Student: Which surface of the target, a STAS/SEC14 domain-containing protein, does this antibody Fv cover?

Target: MKYRINFQISGDFLKVELSGNYPLDKFKEISGDIDKVIDENGISKVLVDLRSFEGRFGVFDGITHIENFREESKLLQFAILDMPMNKEKNDFFENASFNRGYKVLFFYSEIEAKKWLGVENAGEFERVLEKEY

Starting design: VH: DVQLQESGPSLVKPSQTLSLTCSVTGDSITRGFWSWIRKFPGNRLEYMGYVFRDGSPVYNPSLKSRISITRDTSKNQYYLDLNSVTTEDTATYYCANNREGYWGQGTLVTVSA VL: DIVLTQSPATLSVTPGNSVSLSCRASQSVDYYLHWYQQKSHESPRLLIKAASELLSGIPSRFSGSGSGTDFTLSINSVETEDFGMYFCQQDDSLPLTFGGGTKLEIK

Backbone model:
């Protein structure tokens, strides 16, 4: 068992928790699963929690993924919750995303992430979905 | 096939600006990740900086006060300017798309009085 | 900055024998370690990306292994065309850095 994705939904807000080991060859599948949940539930605000997820993109792969973002994603806010040790590379990816018109910010505090998304007062989650691989 | 070719002076005097051009054919510089790399005498390689496809540059902190990387998408070229050179800047300069594994042939630039 | 230490600095080998080249990172770079070959008077050529992914057109006698801090490039049955410099390079952290190189030369 390499990784788990947990999806929690409240209105137009989606929280995605990733845990386990990042499989280099599975980004498209993970990103596709997230996109599907976004589309099926009318999501406009996404929190992706990577704090329990081991492994991160290298610079080259991260740039490639940013270049392949869907145009539809420009309408969404993505808050990425990560560990402080990844800050330098995350700042690079954040700047690259922003320069392309995507609303992607990295956070190291869940409270600050939810504040930026405007969801600090979100109620109980309406749906909990889990996928293991 | 993607090809990169460096051009510019082979000799630069100390305190001057080193200026190089990378001409790219076979792909657009609005795609991917385009860099300048140098190889010192003694075979040490150093990333100098790169330009993201939207034109935003990222510089090696060791060079940040002296380096400028720019581009001209209509010519499919990108450029290196390195100010205030010293003899320690003598190196072979490469332009590259490292993600795809494409490098120019390299151009030796000697900094000498 | 992540320091990549390559060893040995020089490796002398008779064609037909096998060799292994080491690259050690000062901190984990996960799998984001790449191998380049540079022959005399040529540009560097990417051989292996992400520690073990052999690029198209590279002979199968080349292989890569490792993760984290310790990486190995192996060449089975070295051929005369394989002599030259070998560099590792990481893209896990900025700034991007190269190892100091291993020179593979004829014994």
């Amino acid at each position: 068992m390499k990784y788990r994705i947990n999806f929690q939904i409240s209105g137009d807000f989606l929280k995605v928790e990733l845990s386990g080991n990042y499989p280099l060859d599975k980004f498209k599948e993970i990103s596709g699963d997230i996109d599907k949940v976004i589309d099926e539930n009318g999501i406009s605000k996404v929190l992706v929690d990577l704090r329990s997820f081991e492994g991160r993109f290298g610079v080259f792969d991260g740039i490639t993924h940013i270049e392949n973002f869907r145009e539809e994603s420009k309408l969404l806010q993505f808050a990425i919750l990560d560990m402080p040790m990844n800050k330098e590379k995350n700042d690079f990816f954040e700047n690259a995303s922003f320069n392309r018109g995507y609303k992607v910010l990295f956070f190291y505090s869940e409270i600050e992430a939810k504040k930026w998304l405007g969801v600090e007062n979100a109620g109980e989650f309406e749906r909990v979905l889990e996928k293991e691989y | 096939d993607v090809q990169l070719q460096e051009s510019g002076p082979s000799l630069v005097k100390p305190s001057q600006t080193l200026s190089l051009t990378c001409s790219v054919t076979g792909d657009s510089i609005t795609r991917g990740f385009w860099s300048w790399i140098r190889k010192f005498p003694g075979n040490r390689l150093e990333y100098m900086g790169y330009v993201f496809r939207d034109g935003s540059p990222v510089y090696n902190p060791s060079l940040k006060s002296r380096i400028s990387i720019t581009r001209d998408t209509s010519k499919n070229q990108y450029y290196l300017d390195l100010n205030s050179v010293t003899t320690e800047d003598t190196a072979t300069y490469y332009c590259a798309n490292n993600r795809e594994g494409y490098w120019g042939q390299g151009t030796l630039v000697t900094v000498s009085a | 900055d992540i320091v990549l230490t390559q060893s040995p600095a020089t490796l002398s080998v008779t064609p037909g024998n096998s060799v292994s080249l080491s690259c050690r990172a000062s901190q984990s770079v996960d799998y984001y370690l790449h191998w380049y070959q540079q022959k005399s008077h040529e540009s560097p050529r990417l051989l292996i990306k992400a520690a073990s992914e052999l690029l198209s057109g590279i002979p199968s006698r080349f292989s890569g292994s490792g993760s984290g801090t310790d990486f190995t490039l192996s060449i089975n049955s070295v051929e005369t065309e394989d002599f030259g410099m070998y560099f590792c390079q990481q893209d896990d952290s900025l700034p991007l850095t190269f190892g100091g190189g291993t020179k593979l030369e004829i014994k």

Tutor: Mainly the helical stretch from V59 to E67, the loop before it, and nearby K89, F92 and R100. Numbering is sequential along each chain; binder residues carry VH or VL. All structures and outcomes here are model predictions, untested by experiment.

Student: With the starting design as the reference, is VH F52H/VL Y31M/VL L94E a weaker or stronger partner?

Tutor: Much weaker, the model suggests, with no reliable pose. In the reference, VH F52 lies against I63, A96 and R100, VL Y31 against L24, and VL L94 against V59 and F92. Glutamate probably suits that last, greasy spot poorly, but the mutations cannot be separated.

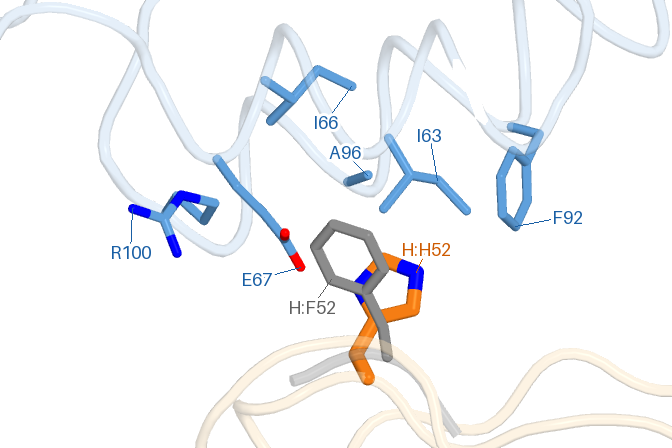
VH F52H overlaid on the reference pose near I63, F92 and R100, with the old side chain gray, the new orange and target residues blue. These views use one predicted model apiece and draw its polar contacts as dashes; the text counts only contacts that most of the models share.

Student: My colleague thinks VH N98D/VL D30G binds more poorly than the reference. Is that true?

Tutor: No, predicted binding is comparable, so the reference stays. Aspartate, similar in shape to asparagine, still meets F60, and VL D30 was only grazing G55 and R56.

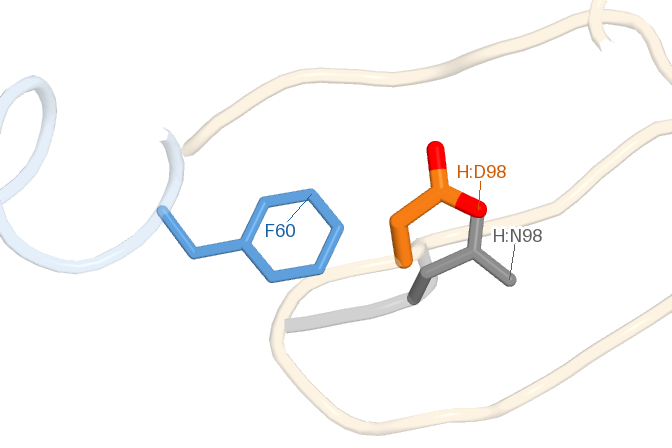
VH N98D beside target F60.

Student: Does VH F33I/VH N98Q/VL D91T weaken or strengthen the grip?

Tutor: It weakens the predicted grip greatly, leaving no dependable pose. All three original residues touch F60, and VL D91 also hydrogen-bonds to the backbone of V59 and F60. Reshaping so much around one ring may be the trouble.

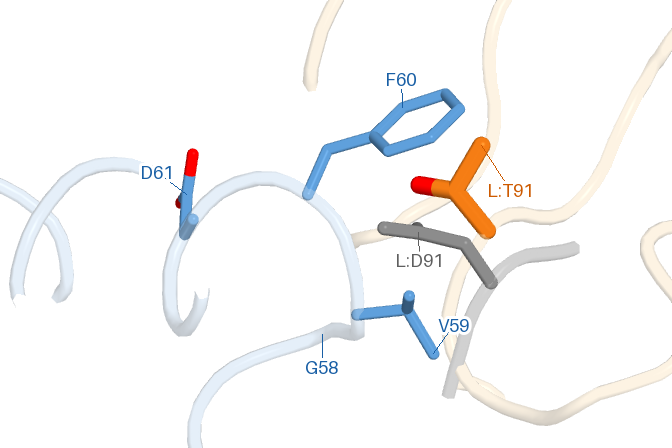
VL D91T near target G58, V59, F60 and D61.

Student: Is VH R53H/VL D91L a weaker or stronger partner?

Tutor: Far weaker, by prediction, and the pose is again uncertain. VH R53 normally rests on E67. VL D91 sits at the start of a helix, where exposed backbone NH groups welcome aspartate; leucine's side chain cannot accept their hydrogen bonds, which may contribute.

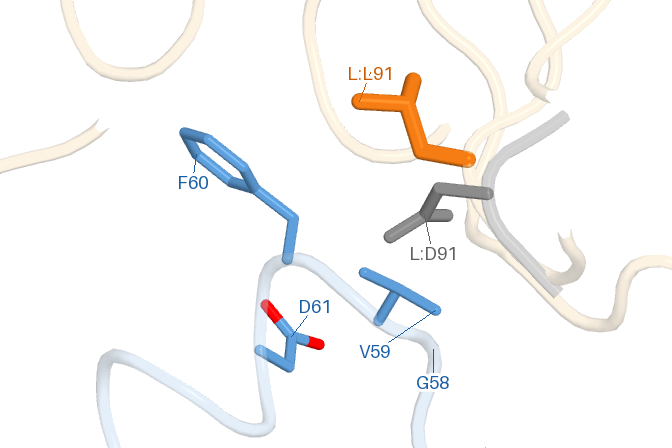
VL D91L near target G58, V59, F60 and D61.

Student: Does VH G32S/VH R99S bind more poorly, as my colleague suspects?

Tutor: No, computed binding is about equal, and the reference stands. VH position 32 loses its backbone hydrogen bond to E67, and VH position 99 lets go of F60 and T64. Perhaps compensating, VH R53 leaves the like-charged R100, forms a salt bridge with E67 and hydrogen-bonds to N68.

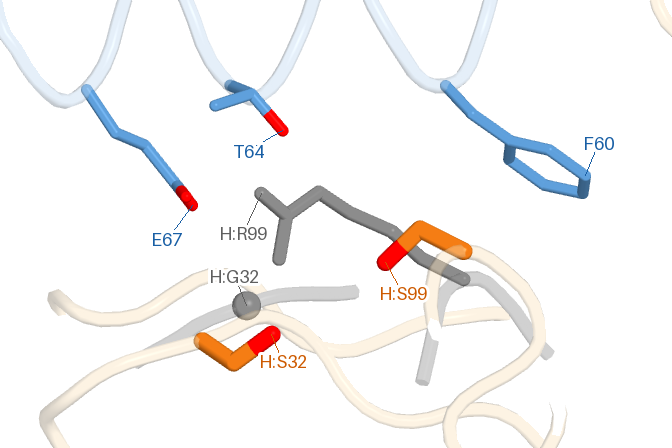
VH G32S/VH R99S with target F60, T64 and E67.

Student: What does VH R53P/VH R99Q do to the grip?

Tutor: It strengthens it greatly in the model, and this becomes the reference. Proline only brushes E67 and carries no charge to repel R100, while glutamine gives up F60 and T64. The pose shifts: VH Y50 and VH F52 reach F60, and VL D30 hydrogen-bonds to the R56 backbone. The reseating may explain the gain, since the previous design also relieved that repulsion without improving.

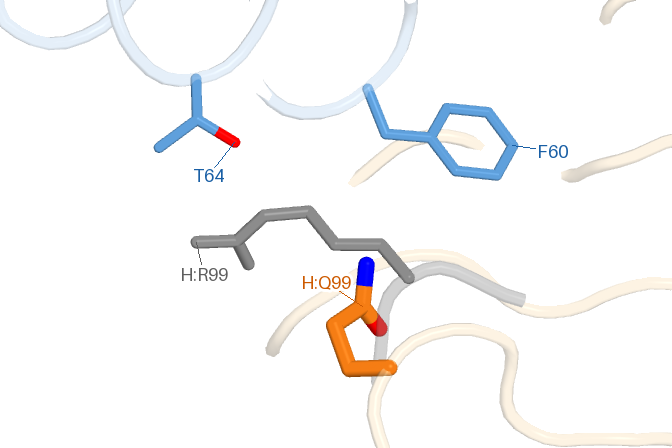
VH R99Q near target F60 and T64.

Student: Is VH F52W/VH P53E/VL D91G a weaker or stronger partner?

Tutor: Much weaker, the prediction says, with no trustworthy pose. Tryptophan may crowd the space VH F52 fills among F60, I63 and F92, glutamate may repel E67, and glycine may loosen the backbone that bonds to V59. Every VL D91 replacement so far loses the pose, though always alongside other mutations.

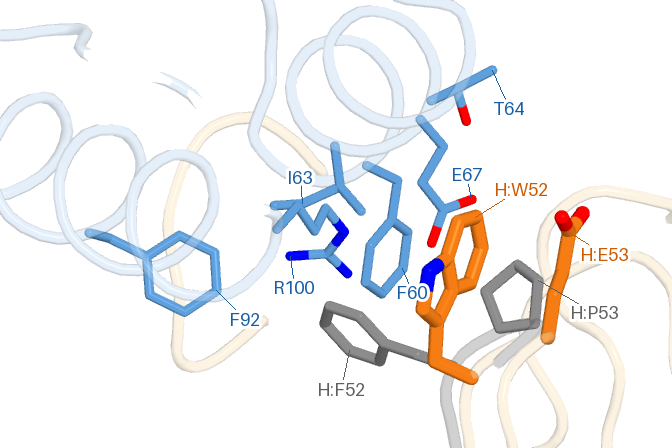
VH F52W/VH P53E overlaid on the reference pose near target F60, I63, E67 and F92.

Student: My colleague expects poorer binding from VH Y50F/VH N98T. Do you agree?

Tutor: No, it is predicted to bind more strongly and becomes the reference. Without its hydroxyl, the VH 50 ring extends its contact from F60 to V59 and I63, plausibly a better match for that nonpolar patch. VH T98 only skims F60, but VH Q99 and VL D91 now lean on it. Neither mutation is tested alone.

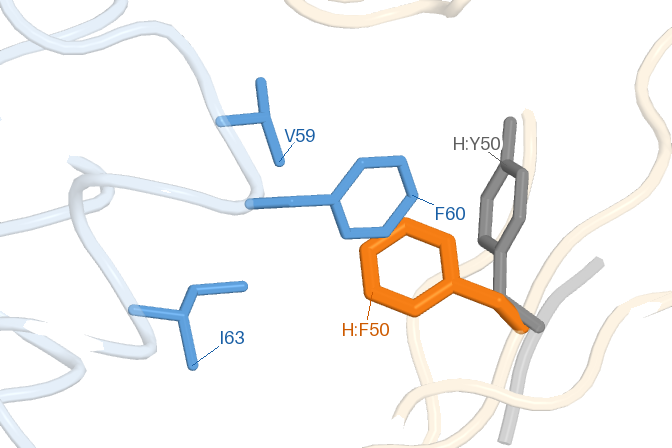
VH Y50F with target V59, F60 and I63.

Student: Does VH F33R/VH D54A loosen or tighten the grip?

Tutor: It loosens the modelled grip severely, and no pose is convincing. Arginine puts a charge where VH F33 covers F60 and I63, and alanine removes VH D54's salt bridge to R100. Either could be costly.

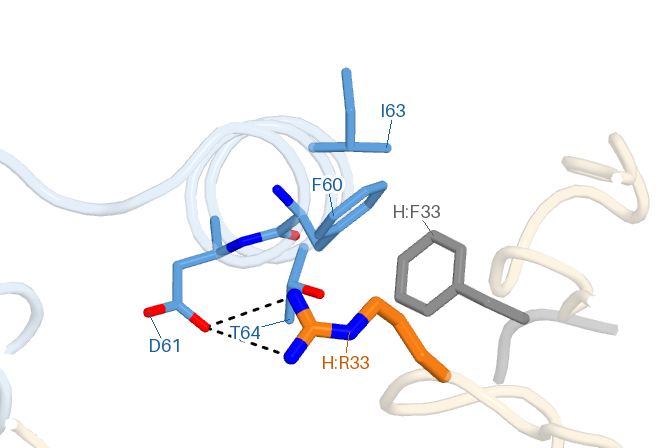
VH F33R near target F60, D61, I63 and T64.

Student: Is VH F52S/VL Y31R/VL S93L a weaker or stronger partner?

Tutor: Stronger, according to the model, so all three carry forward into the reference. VH S52 trades ring contacts with I63, F92 and R100 for hydrogen bonds to E67 and R100, and VH D54 settles against E67. VL L93 lies along E88 and K89, whereas serine only grazed V59 and K89. VL position 31 hardly reaches L24 either way, so the other two are likelier contributors.

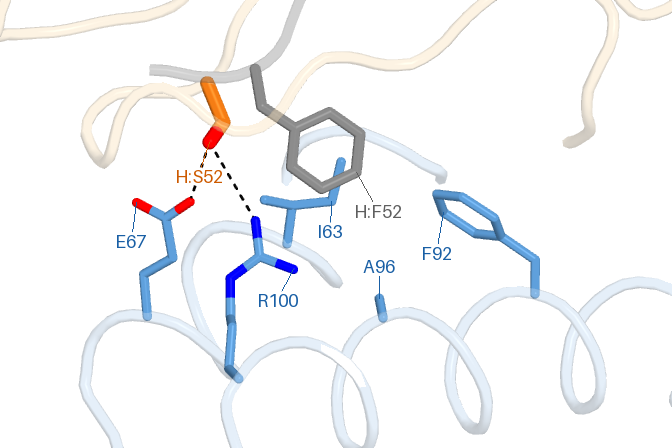
VH F52S among target I63, E67, F92 and R100.

Student: Is my colleague right that VL D92S/VL L93N/VL L96K binds more poorly?

Tutor: Yes, far more poorly in the prediction. VL S92 still hydrogen-bonds to K89 but cannot form the salt bridge, and VL N93 loses the snug contact with E88 and K89. VL K96 drops V59 and brings a charge beside F60, probably an unwelcome one. VH S52 also loses both hydrogen bonds.

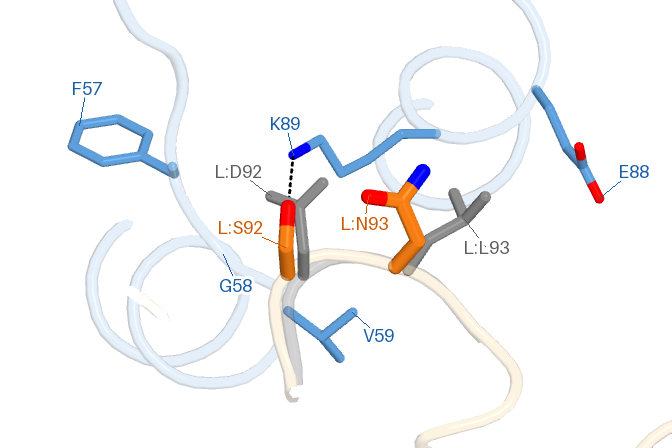
VL D92S/VL L93N near target V59, E88 and K89.

Student: Does VH Q99E/VL L96Y weaken or strengthen the grip?

Tutor: It weakens the computed grip. VH E99 still touches F60 but sits near the like-charged D61. VL Y96 keeps V59 and F60 and adds a hydrogen bond to the F60 backbone, yet VH F50 and VL D91 lose their hold on V59. Repulsion, added bulk or both could be responsible.

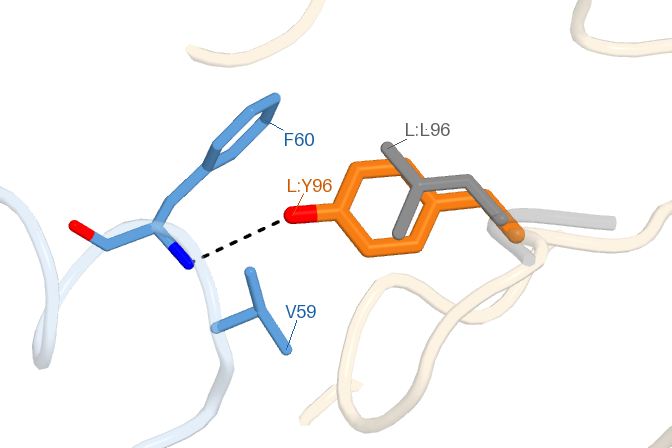
VL L96Y with target V59 and F60.

Student: Is VH D54E/VL D92R/VL L96M a weaker or stronger partner?

Tutor: It is expected to be much weaker. Two salt bridges vanish: VH E54 keeps its charge but scarcely meets R100, suggesting that length matters, and VL R92 lies against R56 with its positive charge near K89. VL M96 retains F60 but loses V59.

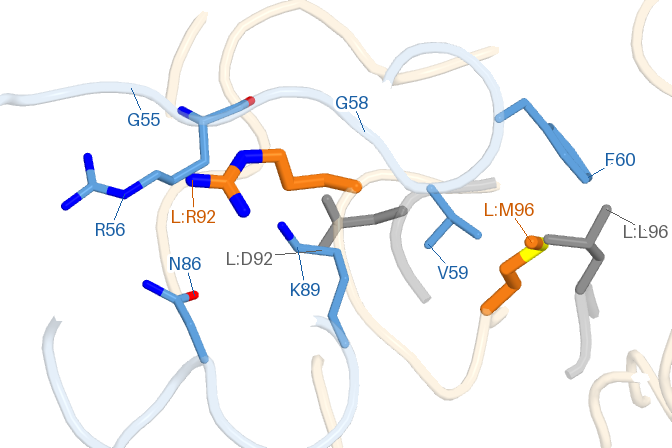
VL D92R/VL L96M near target R56, V59, F60 and K89.

Student: My colleague predicts poorer binding for VH F50L/VH S56D. Does that hold?

Tutor: Yes, modelled binding is far poorer. VH L50 touches only F60, where the ring also spanned V59 and I63. Aspartate might seem a natural partner for R100, but VH D56 hardly reaches it, and the hydrogen bonds to R100 from VH positions 52 and 56 both disappear.

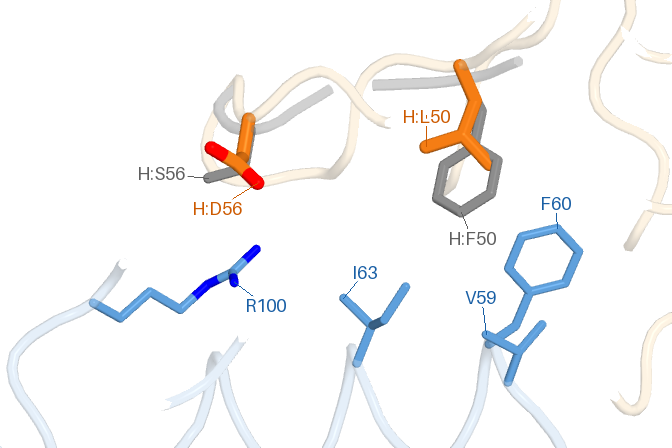
VH F50L/VH S56D with target V59, F60, I63 and R100.

Student: How does VH F33W/VL D92K affect the grip?

Tutor: It weakens the predicted grip sharply. VH W33 keeps F60 but exchanges I63 for T64, and VH S52 loses its bonds to E67 and R100. VL K92 hydrogen-bonds to the R56 backbone but forfeits the K89 salt bridge, a loss shared by every replacement here and a likely cost.

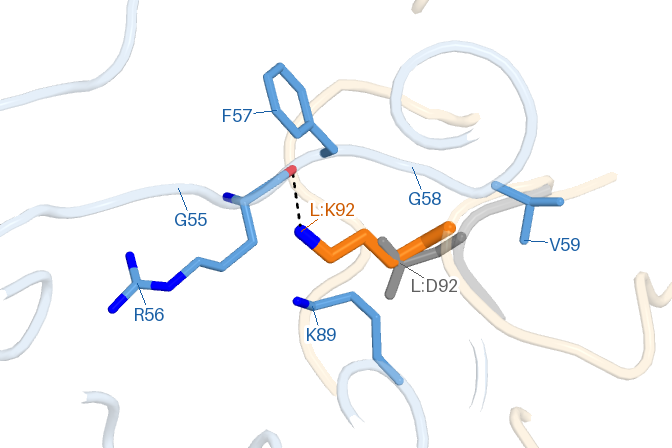
VL D92K near target R56, V59 and K89.

Student: Which design is best overall?

Tutor: The one carrying VH Y50F/F52S/R53P/N98T/R99Q and VL Y31R/S93L. It has a confidently modelled interface and is predicted to bind far better than the start.

Final design: VH: DVQLQESGPSLVKPSQTLSLTCSVTGDSITRGFWSWIRKFPGNRLEYMGFVSPDGSPVYNPSLKSRISITRDTSKNQYYLDLNSVTTEDTATYYCANTQEGYWGQGTLVTVSA VL: DIVLTQSPATLSVTPGNSVSLSCRASQSVDRYLHWYQQKSHESPRLLIKAASELLSGIPSRFSGSGSGTDFTLSINSVETEDFGMYFCQQDDLLPLTFGGGTKLEIK

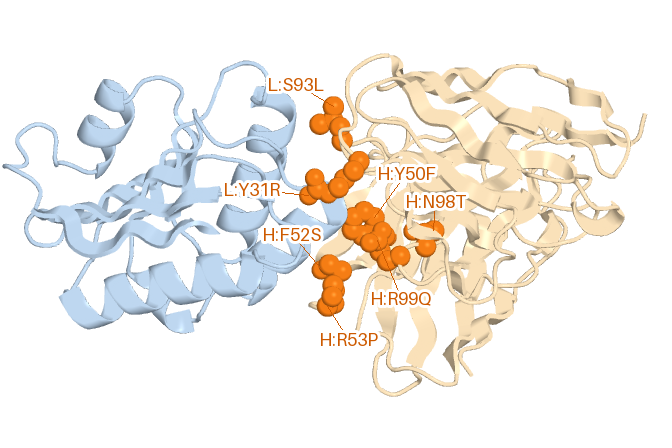
The final complex, with the target pale blue, the binder pale orange and side chains differing from the start as orange spheres.

Student: What does this target want from a binder?

Tutor: The predictions favor nonpolar cover over V59, F60, I63 and F92, supplied by VH F33, VH F50, VH V58, VL L94 and VL L96. Around it they favor short polar side chains: VH S52 for E67 and R100, VH D54 and VH S56 for R100, VL D91 at the helix start and VL D92 for K89. VH P53 and VL L93 add packing at the edges, and VL Y32 holds G58 and D61.

They disfavor charges on the nonpolar patch, resizing the side chains that cover it, a positive charge facing K89 and an acid at VH 99 near D61. Since every design combines mutations, each single-position preference remains an inference.